# Changing a minibinder against the acetylase RimI

The binder covers a patch of strands, loops and helices on RimI, the ribosomal protein S18 acetylase from Bacillaceae, where hydrophobic side chains lie among charged ones. It has 64 residues, forming two helices and a short tail.

Target sequence: MTNIVVTILNEKDAESYWNLRLEALKEAPDAFLTSYDEALQRVNPVEQVAQQLSSEESITFGAFSEDSLVGVTTLKFTDKEKERHKAFLLAMYVTPQYQNHGIAKQLIFKAIQTARRHGEIEQIHLSVVSINPAAIHLYESIGFKAYATEPRALKTEKGYLDECLMVLSL

Starting binder: MTLTEAEEILEEAHYRRMQRIARYLEKNGIPENSPEARRLKRAAFRAYRRLNNLIRKYVPVSAQ

Backbone model:
């Protein structure tokens, strides 16, 4: 029986999260703002992740196959009164062996449900590189709608990448 | 008890707490965007997070 459990991460998951983050930055560098080399230079990275996972500024979700963390995403809140109705979906990654098994969708649904439980969130925003049609299609299938393109959002060694800006109204 | 079962209990408790808040606001004519309404919702969500952290501490992901 294949059993994927999606749950909220806490500080005890910090090492597993950091290892998956390093994998993500190596496997899909164009999907993330932070480079692999920048990540390798962080001081006390597991401790910093533990602080992030316990922060009230965000909630990170993890998908587990048994005890293995195989996918993550983060729901980031805003603190200013005029923006508190918005949240941002960030840092989506599913390890390659588990891709195309609906895990990204399960992570997003958990984030949406949690945003509803917050009681003040009305919109979830995300950005995705424009040259990733599979991700854009996934988000559209869930109900996200593209509303803008951020030109030259990332500057890479191979040139610039635009990002598609998308929003889900709750 | 599995992690999923524990989380379902948490979800039901949070839903009921949010319903109690909504009834309180309506009964007392307190607008949903008021400072008091915001404080109540934030307290409820903070409690939800604290209980979730406890569940994650004591209930393993791959329970037998």
């Amino acid at each position: 029986m294949t059993n994927i459990v999606v749950t909220i991460l806490n500080e005890k998951d910090a090492e597993s999260y950091w290892n998956l983050r390093l994998e993500a930055l190596k496997e899909a560098p164009d999907a993330f703002l932070t480079s692999y080399d920048e990540a390798l230079q962080r001081v006390n990275p597991v401790e910093q992740v533990a602080q992030q996972l316990s922060s009230e500024e965000s909630i990170t979700f993890g998908a587990f196959s048994e005890d293995s963390l195989v996918g993550v995403t983060t729901l980031k809140f805003t603190d200013k009164e005029k923006e508190r109705h918005k949240a941002f979906l960030l840092a989506m990654y599913v390890t390659p062996q588990y891709q195309n098994h609906g895990i990204a969708k399960q992570l997003i649904f958990k984030a949406i449900q949690t945003a509803r439980r917050h009681g003040e969130i009305e919109q979830i925003h995300l950005s995705v590189v424009s040259i990733n049609p599979a991700a854009i299609h996934l988000y559209e299938s869930i109900g996200f709608k593209a509303y803008a393109t951020e030109p030259r959002a990332l500057k890479t060694e191979k040139g610039y990448l635009d990002e598609c800006l998308m929003v889900l109204s709750l | 008890m599995t992690l999923t079962e524990a989380e379902e209990i948490l979800e039901e408790a949070h839903y009921r707490r949010m319903q109690r808040i909504a009834r309180y606001l309506e009964k007392n004519g307190i607008p949903e965007n008021s400072p008091e309404a915001r404080r109540l919702k934030r307290a409820a969500f903070r409690a939800y997070r604290r209980l979730n952290n406890l569940i994650r501490k004591y209930v393993p992901v791959s329970a037998q």

Every structure and outcome here reflects how a computational model sees the interface, and none comes from an experiment. Each mutant is compared with the parent, the best design so far, and its changes carry forward only where stated. Target residues are marked as such; all others are the binder's.

## Glu12Arg + Val61Pro

Glu12 in helix 1 has no lasting contact, while Val61 in the tail rests on target Val5 and Phe64. What happens with arginine and proline there?

The predicted effect is negative. Arg12 finds no partner, and Pro61 keeps only target Phe64. Lost hydrophobic contact may be responsible, though this mutant cannot separate the changes.

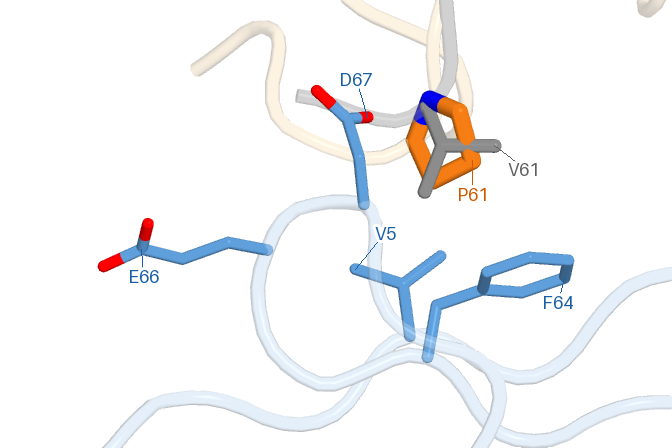
Val61Pro, old side chain gray and new orange, with target Val5, Phe64, Glu66 and Asp67 in blue. In every panel, a dashed line is a polar contact in that particular model; some don't hold up in repeat predictions, and the text doesn't count them.

## Glu8Ala

Glu8 in helix 1 has no regular partner on RimI. Does trimming it to alanine matter?

The predicted effect is neutral. Ala8 also stays clear, which probably explains the tolerance, although Arg42 gains a salt bridge to target Glu120.

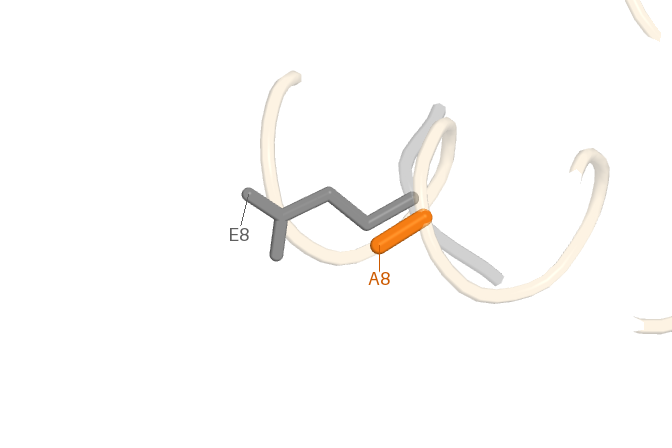
Glu8Ala, with no target residue near enough to draw.

## Arg42Gln

Arg42 in helix 2 sits near another positive charge, target Arg84. How does uncharged glutamine fare?

The prediction is essentially unchanged. Gln42 hydrogen-bonds to target Glu120, while Arg38 pairs with that glutamate and approaches target Arg84, so the repulsion may simply have moved.

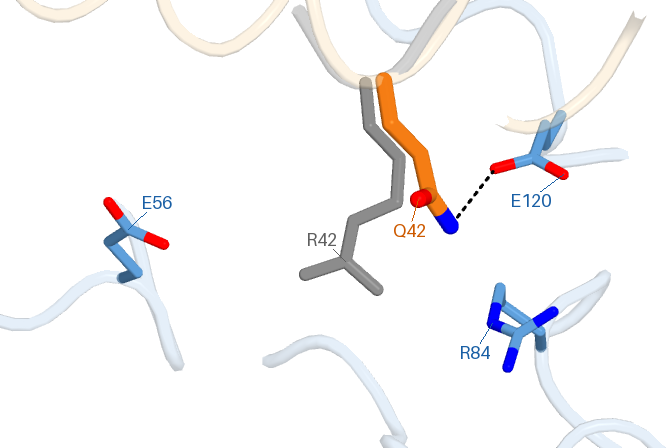
Arg42Gln with target Glu56, Arg84 and Glu120.

## Arg56Tyr

Arg56 in helix 2 lies against target Thr7, hydrogen-bonds to the backbone of target Ile8 and forms a salt bridge with target Asp13. What does tyrosine do here?

The predicted effect is strongly negative. The binder can no longer be placed reliably, so its contacts are unknown. A neutral ring plausibly cannot replace arginine's charge and flexible reach.

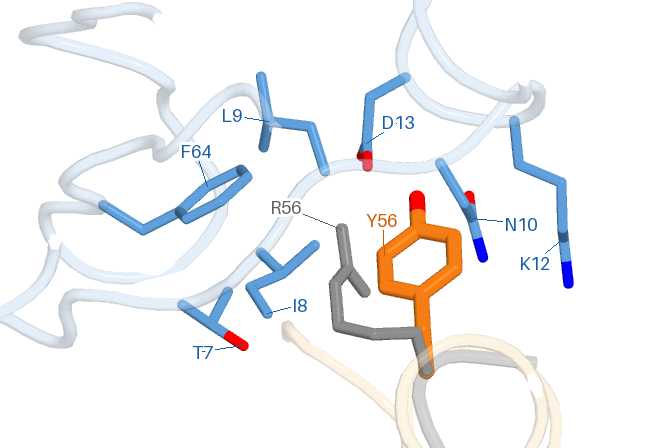
Arg56Tyr laid onto the parent's pose, near target Thr7, Ile8 and Asp13.

## Lys57Asn

Lys57, late in helix 2, only grazes target Asn10 and Lys12. What follows from asparagine?

The predicted effect is positive, and this mutant becomes the parent. Asn57 hydrogen-bonds to target Asn10, while Arg42 gains contact with target Arg84 and a salt bridge to target Glu120. A short amide probably suits this spot better than a loosely held charge.

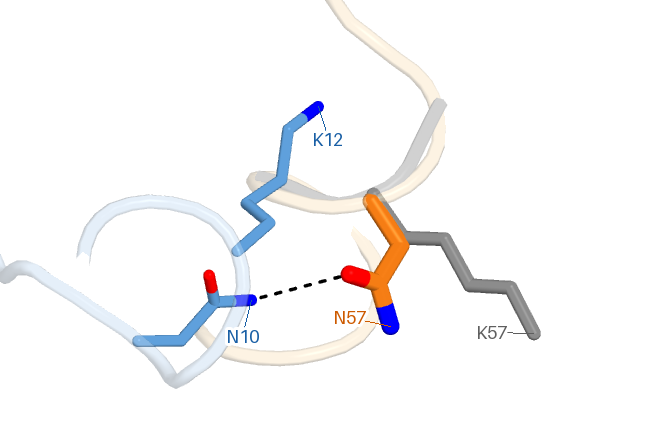
Lys57Asn with target Asn10 and Lys12.

## His14Tyr + Arg38Tyr

His14 in helix 1 touches target Arg117 and hydrogen-bonds to its backbone. Arg38 in helix 2 pairs with target Glu81 and touches target Glu120. What if both become tyrosine?

Together they have a strongly negative predicted effect. Tyr14 preserves histidine's contacts, but Tyr38 loses the salt bridge, and Arg42 stops leaning on target Arg84. Lost charge or added bulk could be responsible; neither change is isolated.

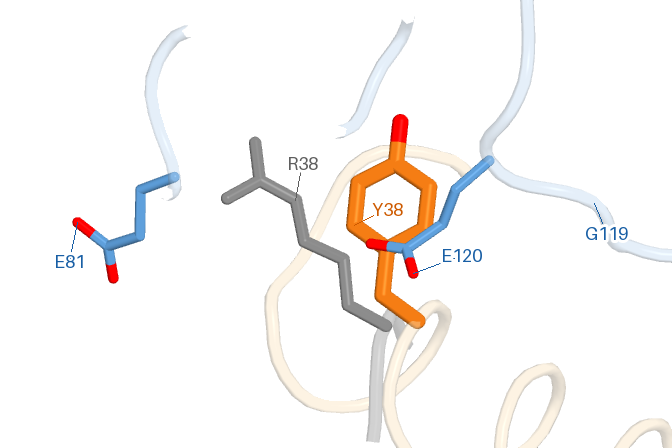
Arg38Tyr with target Glu81, Gly119 and Glu120.

## Asn57Glu

Asn57 hydrogen-bonds to target Asn10. How does glutamate compare?

Its predicted effect is negative. Glu57 forms a salt bridge with target Lys12, but the bond to target Asn10 disappears, as does a backbone hydrogen bond between Arg56 and target Lys12. The new charge pair apparently does not repay these losses.

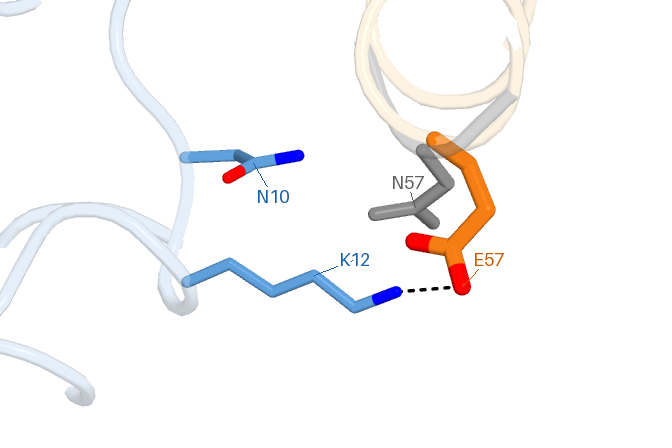
Asn57Glu with target Asn10 and Lys12.

## Phe45Tyr + Tyr48Trp

In helix 2, Phe45 nestles among target Ile59, Phe77, Thr114, Arg117 and His118, and Tyr48 leans on target Arg117. What comes of enlarging both?

The predicted effect is negative. Trp48 adds target Ile59 and Thr114, but Tyr45 loses target Ile59 and Asn52 loses target Ile8. The extra bulk may disturb a close fit.

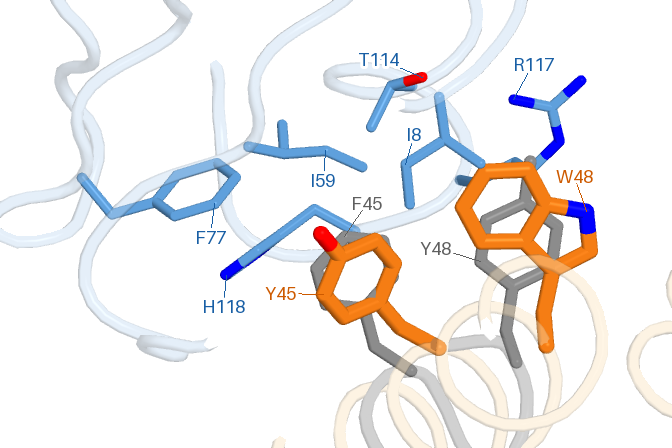
Phe45Tyr + Tyr48Trp with target Ile59, Phe77, Thr114, Arg117 and His118.

## Glu7Arg

Glu7 in helix 1 hydrogen-bonds to target Thr7 and pairs with target Lys110. What does reversing its charge do?

The predicted effect is neutral. Arg7 bonds to target Thr7 and the backbone of target Val6. This may offset its like charge near target Lys110 and the contacts that Leu3 and Arg56 lose along that strand.

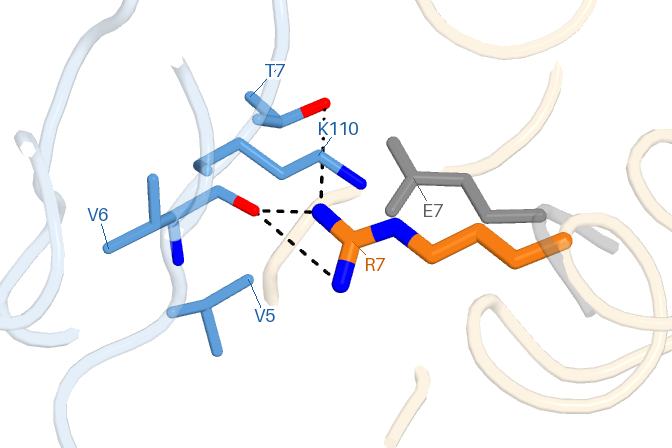
Glu7Arg with target Val5, Val6, Thr7 and Lys110.

## Tyr48Ile + Gln64Asn

Tyr48 lies against target Arg117, and the terminal Gln64 has no stable contact. How do isoleucine and asparagine perform?

A large negative effect is predicted. Ile48 falls out of contact, and although Asn64 reaches target Val5, Ser62 loses its hydrogen bond to target Asp67. Losing the ring beside arginine is a plausible cause, but the tail may contribute.

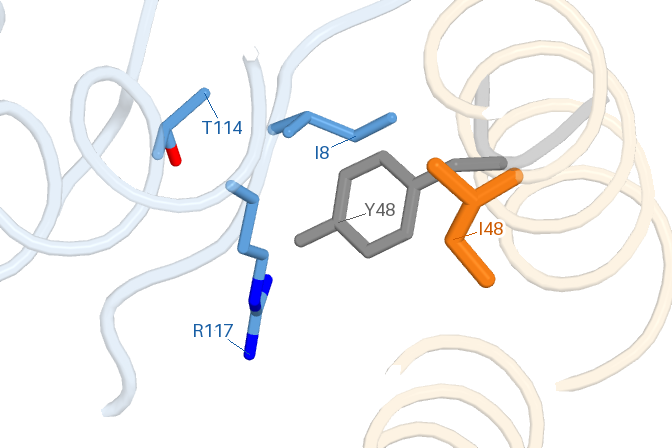
Tyr48Ile with target Ile8, Thr114 and Arg117.

## Phe45Leu + Arg49Tyr

Phe45 fills the patch around target Phe77. Arg49, a turn along helix 2, touches target Glu56 and Ile59 and bonds to the backbone of target Ser55, Glu56 and Ser58. What happens with leucine and tyrosine?

The predicted effect is strongly negative, and no dependable arrangement emerges. Leucine may underfill the patch, or tyrosine may crowd the loop, but there are no contacts to judge by.

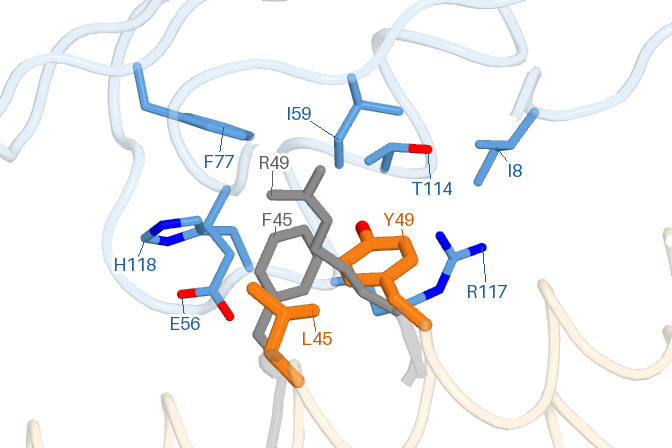
Phe45Leu + Arg49Tyr with target Glu56, Ile59, Phe77 and Arg117.

## Glu7Thr

The parent's Glu7 still engages target Thr7 and Lys110. What about a short, uncharged threonine?

The prediction hardly moves. The new side chain merely brushes target Lys110, while Leu3 and Arg56 shift to neighbouring partners. The glutamate's salt bridge therefore seems dispensable.

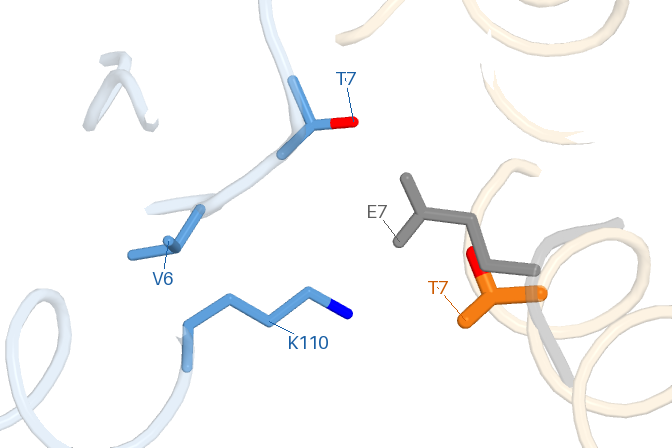
Glu7Thr with target Val6, Thr7 and Lys110.

## Val61Pro

Val61 covers target Val5 and Phe64. What does proline do on its own?

Here the predicted effect is negative. Pro61 again misses target Val5, and Arg56 loses its backbone hydrogen bond with target Lys12. Proline's constrained ring probably fits these strands less well, which could also explain the earlier paired mutant.

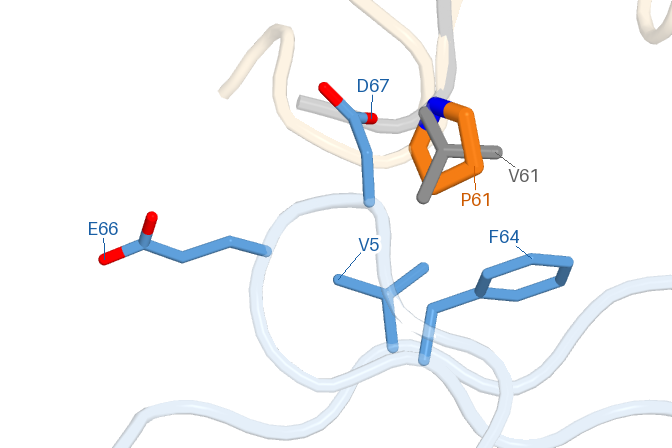
Val61Pro with target Val5, Phe64, Glu66 and Asp67.

## Arg49Lys

Arg49 bonds to the backbone of target Ser55, Glu56 and Ser58. How does lysine, with the same charge, compare?

The change has a negative predicted effect. Lys49 still touches target Ile59 and gains a salt bridge to target Glu56, but its backbone bonding shrinks to target Ser55. Charge alone does not appear to be what this position needs.

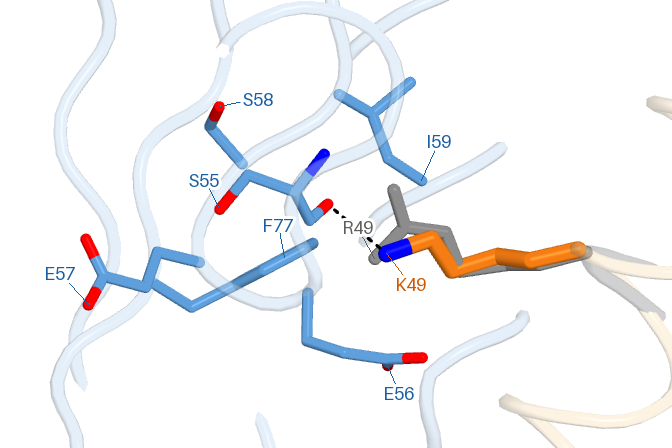
Arg49Lys with target Ser55, Glu56, Ser58 and Ile59.

## Glu11Asp

The binder's Glu11, in helix 1, forms a close salt bridge with target Arg117. What if it is one carbon shorter?

The predicted effect is positive, making this the new parent. Asp11 keeps the same contacts, and Tyr48 gains a hydrogen bond to target Arg117. The shorter acid may hold that arginine in a more favorable position.

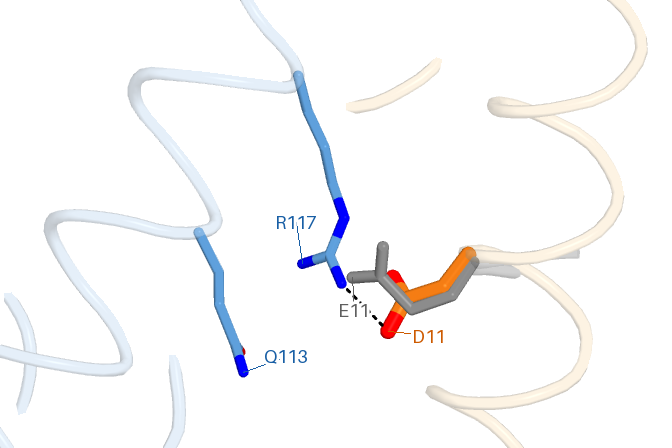
Glu11Asp with target Gln113 and Arg117.

## Tyr15Asp + Arg49Met

Tyr15 in helix 1 has no persistent contact, while Arg49 bonds to the target's loop backbone and touches target Glu56 and Ile59. What do aspartate and methionine bring?

A positive effect is predicted, and both changes enter the parent. Asp15 forms a salt bridge with target Arg117, though Tyr48 loses its hydrogen bond there. Met49 gives up the backbone bonds and settles against target Ile8 and Ile59. The gain could come from charge pairing, hydrophobic contact or both.

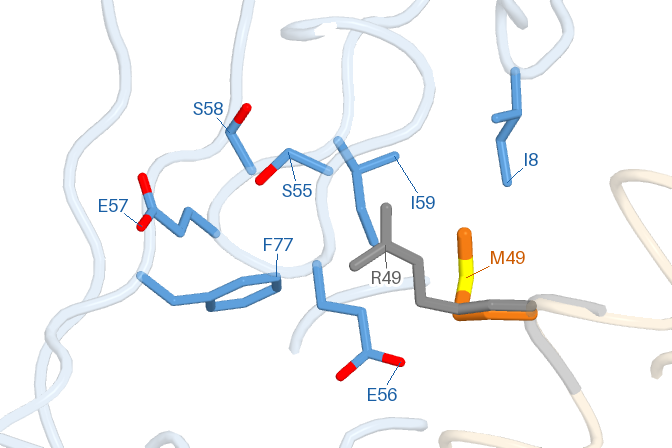
Arg49Met with target Ile8, Ser55, Glu56 and Ile59.

## Arg46Asn + Tyr48Ile

In helix 2, Arg46 pairs with target Glu56 and Tyr48 rests on target Arg117. What results from asparagine and isoleucine?

The predicted effect is negative. Asn46 scarcely reaches target Glu56, and Ile48 again has no steady partner. Both seem too short, though their shares of the loss are unknown.

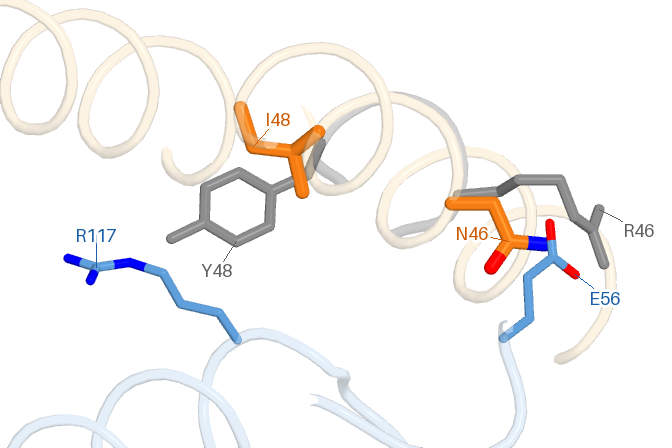
Arg46Asn + Tyr48Ile with target Glu56 and Arg117.

## Arg42Glu

Arg42 now pairs with target Glu120 while lying against target Arg84. How does the opposite charge fare?

The predicted effect is neutral. Glu42 forms a salt bridge with target Arg84, and Lys41 takes over target Glu120. One charge network apparently substitutes for another.

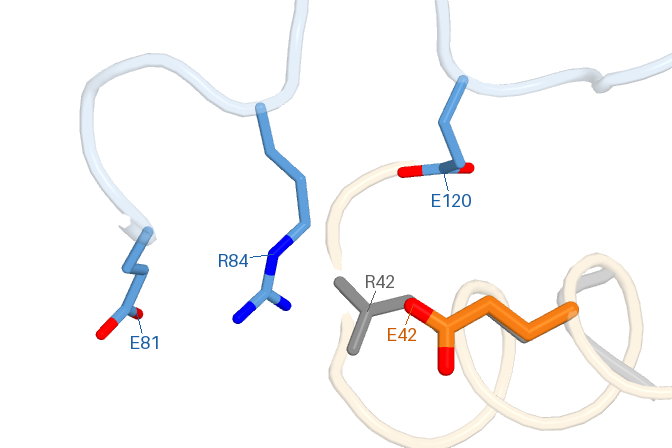
Arg42Glu with target Glu81, Arg84 and Glu120.

## What RimI wants from a binder

The best design carries Glu11Asp + Tyr15Asp + Arg49Met + Lys57Asn. Its interface is modelled with confidence and is predicted to be far better than the starting one.

Final binder: MTLTEAEEILDEAHDRRMQRIARYLEKNGIPENSPEARRLKRAAFRAYMRLNNLIRNYVPVSAQ

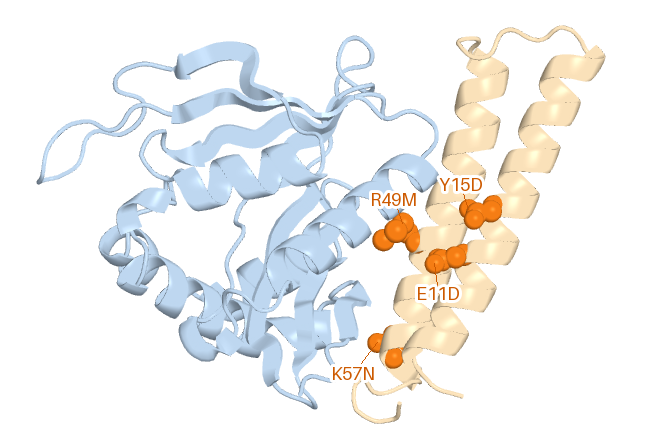
The final complex, with the target pale blue, the binder pale orange and the changed side chains as orange spheres.

The predictions favor surrounding target Arg117 with short acids at binder positions 11 and 15 and the rings of His14, Phe45 and Tyr48. Phe45 also covers the hydrophobic patch at target Ile59 and Phe77, and Met49 extends that cover to target Ile8, although Met49 and Asp15 are supported only as a pair.

Further along, they favor arginine at 56 to reach target Asp13, a small neutral amide at 57 for target Asn10, and valine at 61 across target Val5 and Phe64. Positions 7, 8 and 42 tolerate the changes tried.

They disfavor tyrosine at 56, glutamate at 57, lysine at 49 and proline at 61. Replacing Phe45 or Tyr48, shortening Arg46, or putting tyrosines at 14 and 38 also looks risky, on the evidence of paired changes only. A new salt bridge does not by itself improve predicted binding, so it should be weighed against the contacts it displaces.